# Shaping a minibinder for a TerD family protein

The surface this binder covers is made mostly of loops, with a short helix and parts of strands alongside, and it mixes aromatic, acidic and small polar residues. It belongs to a TerD family protein from Frankiaceae. The binder is a helical protein of 88 residues.

Target sequence: MAQVLSKGANAPLSTTDVRVEISSSTPLDIAALLVTANGKVRSDDDFVFFNQPTGPGVRLLPPSALEFTLTQVPADIDKVVITGSLDGSGPQTFAAVNGLQVVVRGTRGGELARFDPVGLTVETALVLVELYRRQGAWKVRAVGQGYASGLAGIATDFGITVDDPGGQVDPPTQIVSPPAGQQWGTPSGQPQWGRPSGG

Starting binder: GRFMRRLERVIRLASSDPDKAFRRLIGLRDEIRQDEELTREQFEALKERLESYLRTSDSPLREQFGALKGLVEQRIERVEREEAAAAQ

Co-folded model of the target and the binder:
């Protein structure tokens, strides 16, 4: 029986073979982050998106779905964070996006959960849902957390490097809410142009 | 300026490491989107650089650079509207 989730609610996943489908009036960039219990990815390889469309137990199905084999998700991954974002070439914020819906279904069964994010105004990216471990099983949480700072803000919060090597935080906007765990000037330790074997 | 230098670095990276380039591109994009100090001339320079790159690029990030150009174009339109409103 499918559960309609409000923001913050959760539901069990009765199967480990799951598809998450996102629909909206506007195409969204869909991505997933594999996040440890410390709230961070293990490396930038834990960012699943159109040009890196597979991770362990996770596969992007263009244009707007993800498929999961949750038994293949590494044990040190606490949750998979599923995001949707605007690329800036069309609607400027989620206020202009209609029909936004997340459906979670079993690949052999019907709909397990559904979440319709509401109340969006200035946000340009969202954490839509999380698939997470609980007491040896998997659950889904309707998150609906919006970011005016875009996918870069989500990525930074989860430890993906989005700024330039040696880059310094310049704008005052980083001071508004100092949640612990922001990683300014993510320390790669070396200038990127000093690595000639990048190809 | 600062955004132009970052754009040039992302463009160079797009050839050799497109996954890293994408991560840097979303950082650049989202900072440009929230910026309130770039001038019309600076936006036009960014647009022209992107147009020049896109004429010859076969990068896997081609669509993403095209989307960034679209964002920059919308920012130019916003500055034009603000200039027109201030003239009233």
């Amino acid at each position: 029986m499918a559960q309609v989730l409000s923001k913050g609610a959760n539901a069990p996943l009765s199967t480990t073979d799951v598809r998450v489908e996102i629909s909206s009036s506007t195409p969204l960039d869909i991505a997933a982050l594999l996040v440890t219990a410390n709230g961070k990815v293990r490396s930038d390889d834990d960012f699943v998106f159109f040009n890196q469309p597979t991770g362990p137990g996770v596969r992007l199905l263009p244009p707007s779905a993800l498929e999961f084999t949750l038994t293949q998700v590494p044990a040190d991954i606490d949750k998979v964070v599923i995001t949707g974002s605007l690329d800036g070439s069309g609607p400027q914020t989620f206020a202009a996006v209609n029909g936004l819906q997340v459906v979670v279904r079993g690949t052999r069964g019907g709909e397990l959960a559904r979440f319709d994010p509401v109340g969006l105004t200035v946000e340009t990216a969202l954490v839509l849902v999380e698939l997470y471990r609980r007491q040896g099983a998997w659950k889904v949480r309707a998150v609906g957390q919006g970011y005016a700072s875009g996918l870069a803000g989500i990525a930074t919060d989860f430890g993906i490097t989005v700024d330039d090597p040696g880059g310094q935080v310049d704008p005052p906007t980083q001071i508004v809410s100092p949640p612990a765990g922001q990683q300014w000037g993510t320390p790669s330790g070396q200038p990127q142009w000093g690595r000639p074997s990048g190809g | 300026g600062r955004f132009m230098r970052r754009l040039e670095r992302v463009i160079r990276l797009a050839s050799s490491d497109p996954d890293k380039a994408f991560r840097r591109l979303i950082g650049l994009r989202d900072e440009i989107r929230q910026d309130e100090e770039l001038t019309r001339e600076q936006f036009e320079a960014l647009k022209e650089r992107l147009e020049s790159y896109l004429r010859t690029s076969d990068s896997p990030l081609r669509e993403q650079f095209g989307a960034l150009k679209g964002l920059v174009e919308q920012r130019i339109e916003r500055v034009e509207r603000e200039e027109a409103a201030a003239a009233q």

All structures and binding effects here are computed, and none is measured. Each trial makes one swap in the binder and compares it with the working design, the best so far.

## Trial 1

Binder Arg24, in helix 2, lies against target Asp163 and Asp164 and hydrogen-bonds to the Asp163 backbone. After swapping arginine 24 to glutamate, how well does it bind?

Probably far less well. No reliable bound structure emerges, plausibly because the aspartates repel the new negative charge.

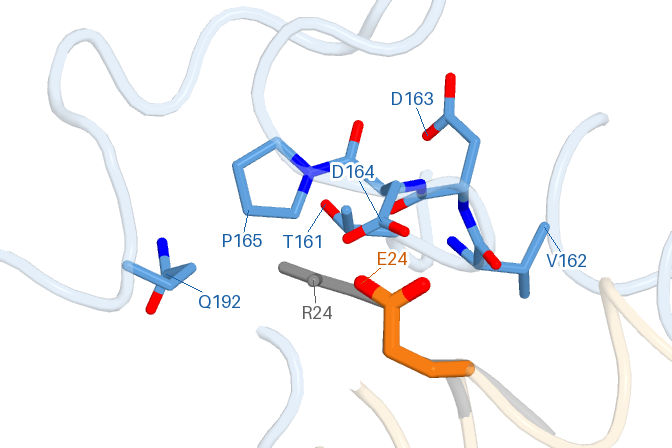
Arginine 24 to glutamate on the earlier pose, near target Asp163 and Asp164, with the old side chain gray, the new orange and target residues blue. The close-ups each come from a single predicted structure, whose polar contacts are dashed; the text follows the consensus of the predictions, so the two can differ.

## Trial 2

Binder Arg9, in helix 1, forms a salt bridge with target Asp164. Does arginine 9 to glutamate enhance affinity?

No, predicted affinity is greatly diminished, and the binder's placement becomes uncertain. Charge reversal likely turns attraction into repulsion.

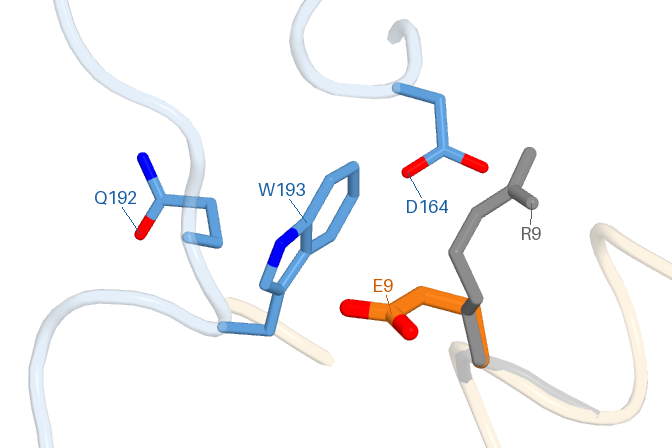
Arginine 9 to glutamate on the earlier pose, near target Asp164.

## Trial 3

Binder Arg29, in helix 2, rests against target Asp87. Would arginine 29 to lysine improve the design?

No, it is a large predicted setback, with no dependable docking. Lysine keeps the charge, so arginine's reach or flat guanidinium group may be what matters.

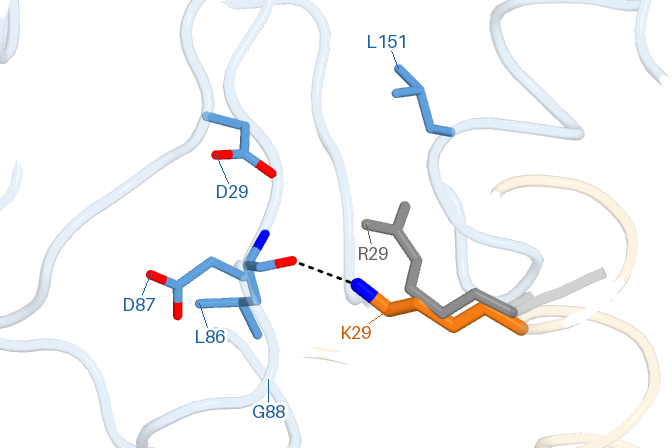
Arginine 29 to lysine, near target Asp29, Leu86 and Asp87.

## Trial 4

Binder Ser16, in helix 1, makes no lasting target contact. Is serine 16 to arginine positive, negative or null for affinity?

Negative, most likely. Arginine finds no steady partner either, so the contacts do not explain the loss.

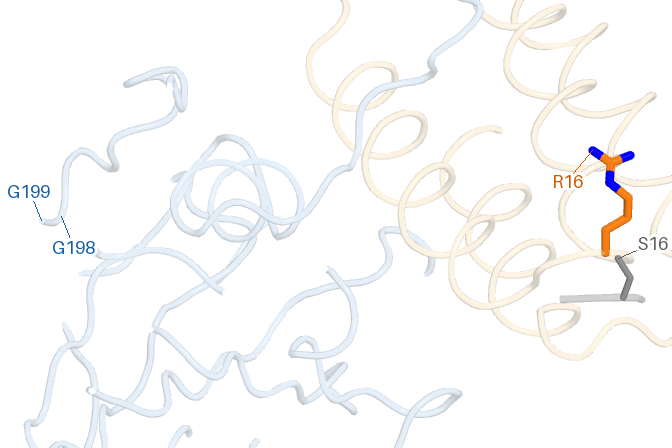
Serine 16 to arginine, with target Gly198 and Gly199.

## Trial 5

Binder Arg24 hydrogen-bonds to the backbone of target Asp163 and touches Asp164. How does arginine 24 to lysine compare with the working design?

It is predicted to bind much more weakly. Lysine forms a salt bridge with Asp163 but lacks the backbone bond. The binder shifts, gaining contacts through Arg23, Ile26 and Arg29 while its Arg9 loses target Asp164. Positive charge alone seems insufficient here.

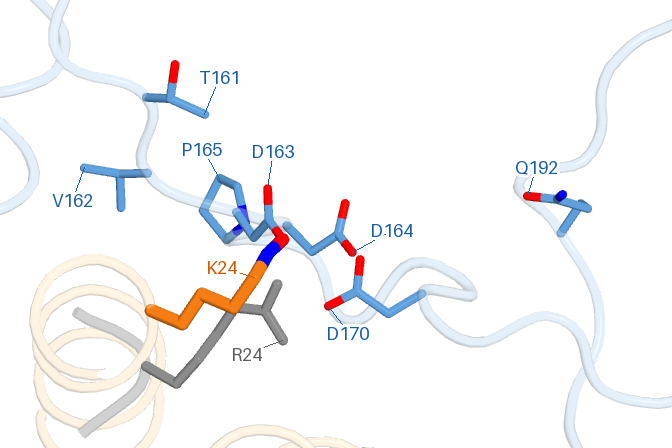
Arginine 24 to lysine, near target Asp163 and Asp164.

## Trial 6

Binder Leu61, in a loop, leans on target Phe50. After swapping leucine 61 to phenylalanine, how well does it bind?

Probably far less well, and the model cannot place it convincingly. A rigid ring may fit poorly where leucine sits.

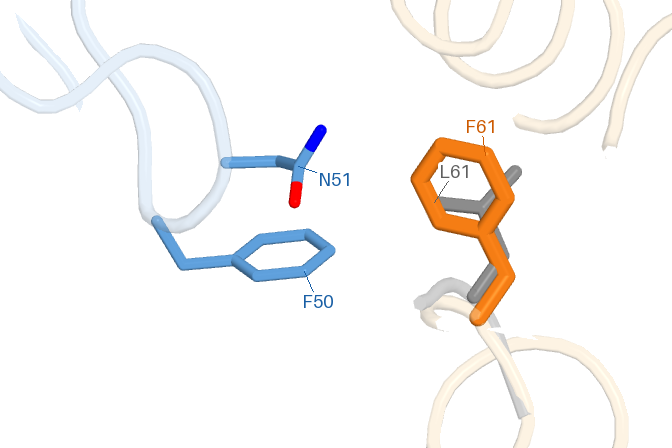
Leucine 61 to phenylalanine on the earlier pose, near target Phe50 and Asn51.

## Trial 7

Binder Asp30, in helix 2, touches target Ser149, Gly150 and Ala152 and hydrogen-bonds to the backbone of Leu151 and Ala152. Does aspartate 30 to methionine enhance affinity?

No, computed affinity falls sharply, and the binding arrangement is unresolved. A carboxylate suits the exposed backbone NH groups at the start of a helix, and methionine probably leaves them unsatisfied.

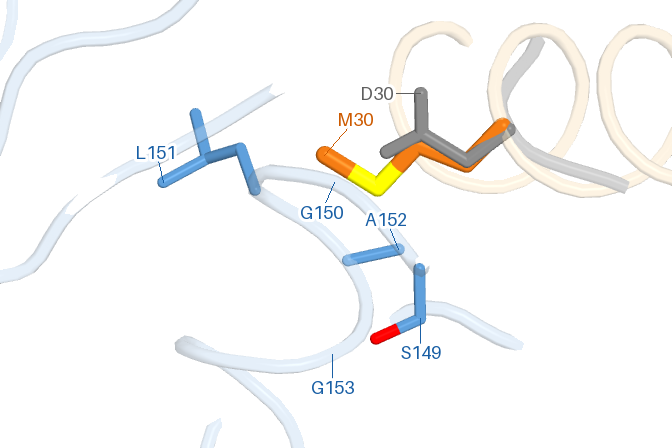
Aspartate 30 to methionine on the earlier pose, near target Ser149 through Gly153.

## Trial 8

Binder Arg23, in helix 2, forms a salt bridge with target Asp44 and lies along Phe47 and Ile160. Would arginine 23 to tyrosine improve the design?

No, a major setback is predicted, without a trustworthy complex. Arginine apparently does two jobs, packing and pairing charges, and tyrosine cannot do the second.

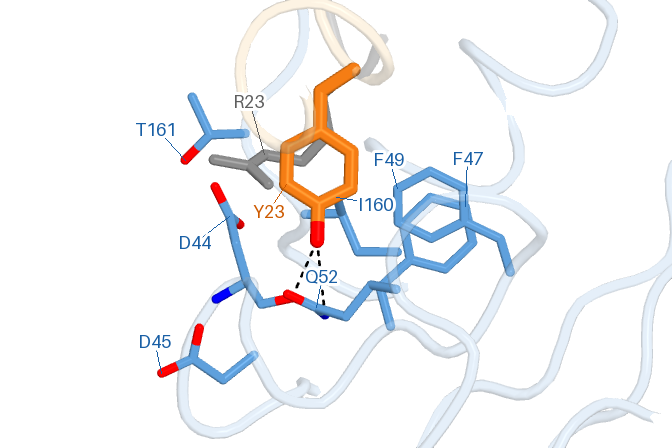
Arginine 23 to tyrosine, near target Asp44, Phe47 and Ile160.

## Trial 9

Binder Pro18, early in helix 2, only grazes target Asn51. Is proline 18 to alanine positive, negative or null for affinity?

Strongly negative, most likely. Alanine also just brushes Asn51, yet the binder moves. The contacts offer no explanation, though proline's rigidity may help position the helix.

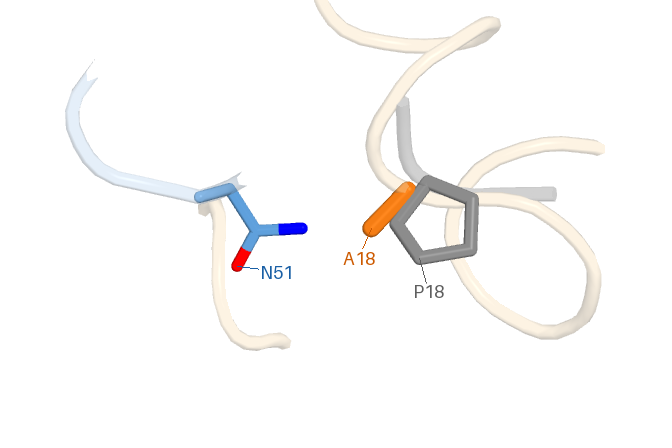
Proline 18 to alanine, beside target Asn51.

## Trial 10

Binder Arg24 meets target Asp163 and Asp164, bonding to the backbone of the former. How does arginine 24 to methionine compare with the working design?

It is expected to bind more weakly, though by less than with glutamate or lysine. Methionine lies along target Thr161 through Asp164, and binder Arg23 gains a hydrogen bond to the Thr161 backbone. These contacts may partly offset the lost bond to Asp163.

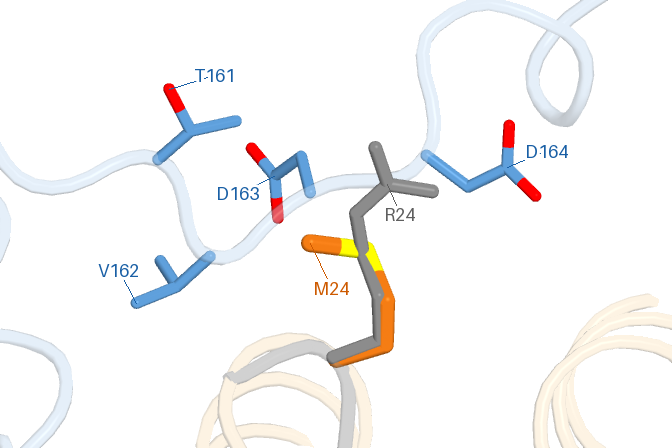
Arginine 24 to methionine, with the old binder on the new pose, near target Thr161 through Asp164.

## Trial 11

Binder Gly70, in helix 4, makes only glancing contact with target Gly88 and Ser89. After swapping glycine 70 to glutamine, how well does it bind?

Probably better, and this becomes the working design. Gln70 settles against Ser89 as the pose shifts, although binder Gln74 loses its hydrogen bond to the Ser89 backbone. A polar side chain likely suits this polar loop, and replacing glycine may also steady the helix.

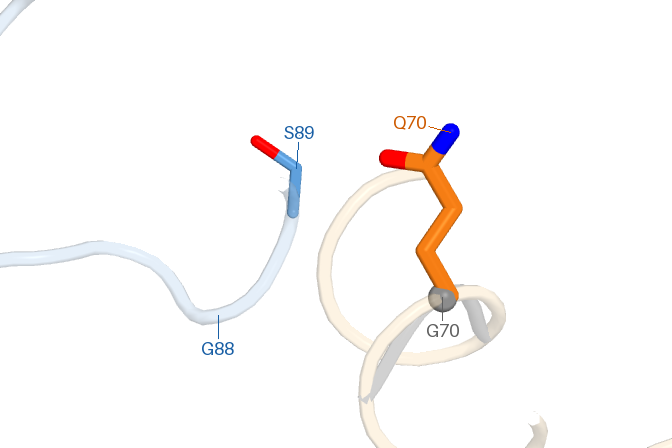
Glycine 70 to glutamine, with the old binder on the new pose, near target Gly88 and Ser89.

## Trial 12

Binder Phe22, in helix 2, nestles among target Phe47, Phe49 and Phe50. Does phenylalanine 22 to arginine enhance affinity?

No, modelled affinity is much diminished, with no clear way of docking. Burying a charge in this aromatic cluster is presumably costly.

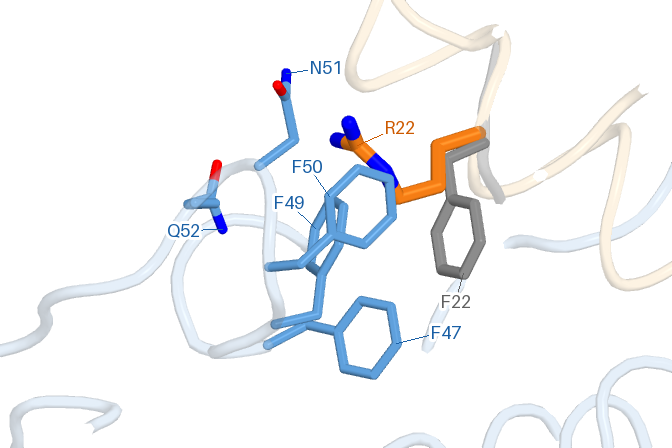
Phenylalanine 22 to arginine on the earlier pose, near target Phe47, Phe49 and Phe50.

## Trial 13

Binder Phe22 sits against the same target phenylalanines. Would phenylalanine 22 to tryptophan improve the design?

No, it is a large predicted setback. Tryptophan keeps those partners and also reaches target Leu151, so the contacts alone do not account for the drop. The larger ring may strain a close fit.

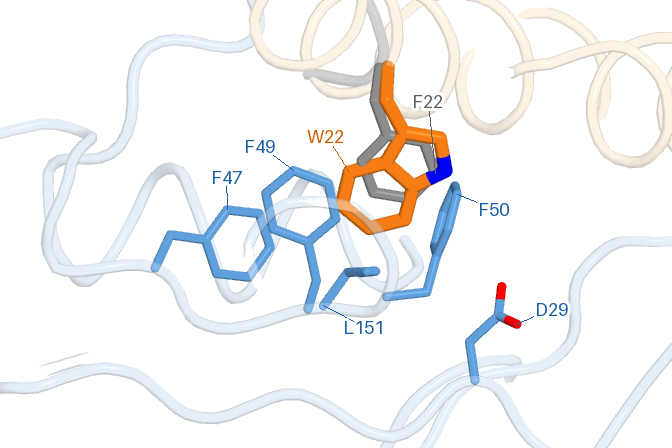
Phenylalanine 22 to tryptophan, near target Phe47, Phe49, Phe50 and Leu151.

## Trial 14

Binder Leu61 presses against target Phe50. Is leucine 61 to alanine positive, negative or null for affinity?

Strongly negative, most likely. Alanine loses Phe50 and scarcely reaches Asn51. As the binder shifts, its Asp19, Phe22 and Ile26 lose target Phe49, Phe47 and Val162 respectively, while Ile26 picks up Phe47 and binder Arg29 pairs with target Asp29. With phenylalanine also faring badly, the site seems to need leucine's size and shape.

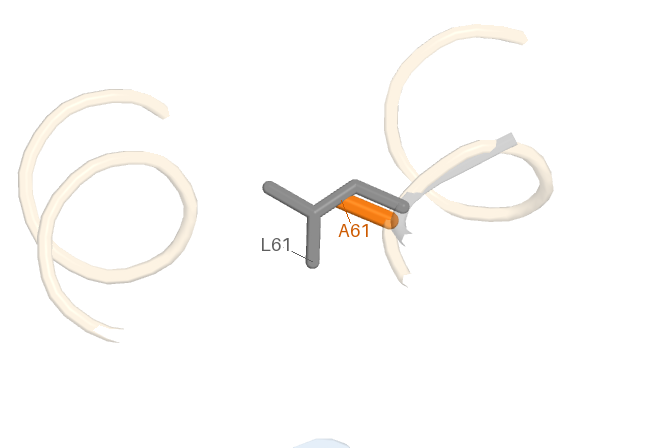
Leucine 61 to alanine, with the old binder on the new pose and no target residue close enough to draw.

## Trial 15

Binder Arg6, in helix 1, touches target Asp164. How does arginine 6 to methionine compare with the working design?

It is predicted to bind much more weakly, and its position on the target is doubtful. Positive charge beside this acidic loop may help even without a salt bridge.

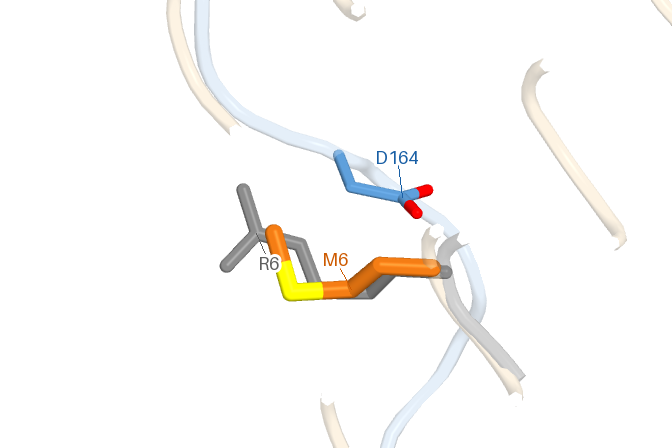
Arginine 6 to methionine on the earlier pose, near target Asp164.

## Trial 16

Binder Gln70 rests on target Ser89. After swapping glutamine 70 to leucine, how well does it bind?

Probably far less well, with no credible bound model. Leucine also favors helices, which suggests that glutamine contributes through its polarity or shape as well.

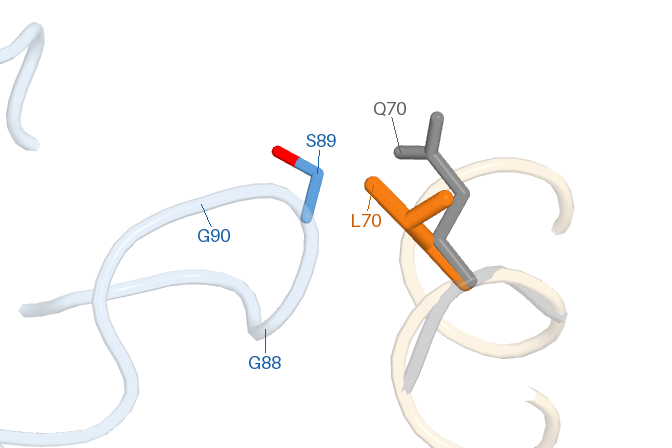
Glutamine 70 to leucine on the earlier pose, near target Gly88, Ser89 and Gly90.

## Trial 17

Binder Glu37, in a loop, lies against target Trp184. Does glutamate 37 to aspartate enhance affinity?

No, predicted affinity is diminished. Aspartate holds no steady target contact, perhaps because it is too short to reach the ring.

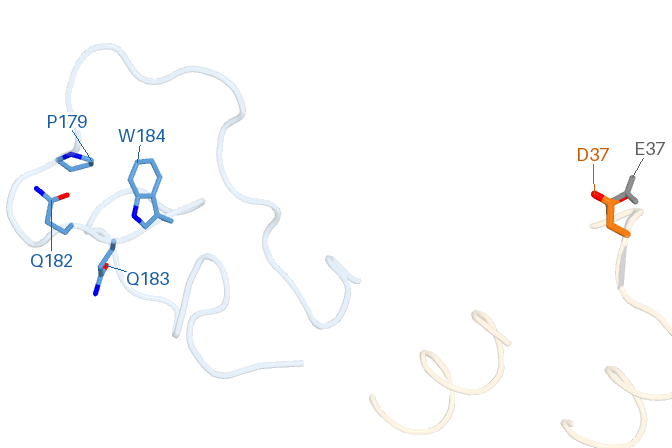
Glutamate 37 to aspartate, with target Gln183 and Trp184.

## Trial 18

Binder Asp19, in helix 2, touches target Phe49 and hydrogen-bonds to Asn51. Would aspartate 19 to asparagine improve the design?

Yes, an improvement is predicted, and it becomes the working design. Asn19 keeps both contacts and adds a hydrogen bond to target Gln52. A neutral amide can both donate and accept hydrogen bonds, which likely suits these amide neighbors.

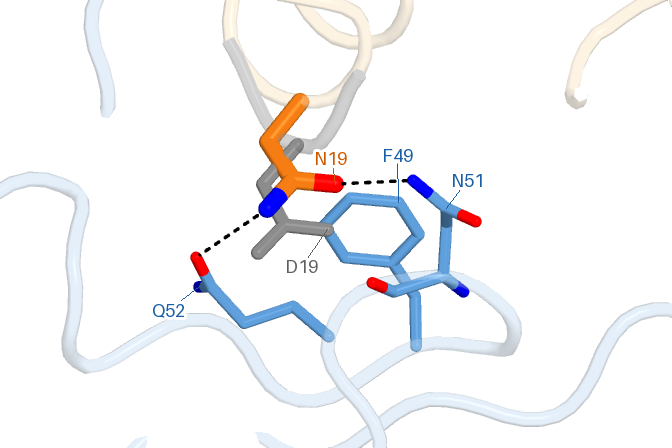
Aspartate 19 to asparagine, near target Phe49, Asn51 and Gln52.

## The best design

The best design carries glycine 70 to glutamine and aspartate 19 to asparagine. It is predicted to bind far better than the start, with a confidently modelled interface.

Final binder: GRFMRRLERVIRLASSDPNKAFRRLIGLRDEIRQDEELTREQFEALKERLESYLRTSDSPLREQFGALKQLVEQRIERVEREEAAAAQ

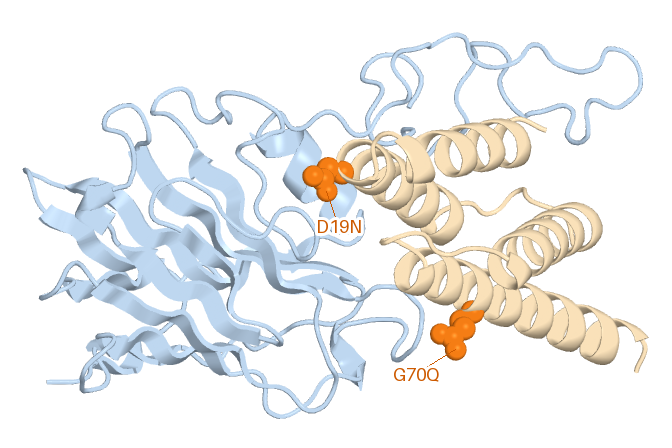
The final complex, with the target pale blue, the binder pale orange and the changed side chains as orange spheres.

## What this target wants

The predictions favor an interface carried by binder helix 2. Phe22 and Leu61 supply well-fitted hydrophobic side chains for the target's phenylalanines, supported by Ile26, which goes untested. Asp30 offers a carboxylate to the backbone of target Leu151 and Ala152.

Arginine is favored opposite the target's acids: binder Arg23 at Asp44, Arg29 at Asp87, Arg24 at Asp163, and Arg6 and Arg9 near Asp164. Neutral amides suit the polar loops, with binder Asn19 at target Asn51 and Gln52, and binder Gln70 at target Ser89.

In the binder, the predictions argue against reversing or removing those arginine charges, using lysine at 24 or 29, putting charge or extra bulk at 22, resizing Leu61, or placing hydrophobic residues at 30 or 70. They also favor keeping Ser16, Pro18 and Glu37, since even peripheral swaps can cost predicted affinity.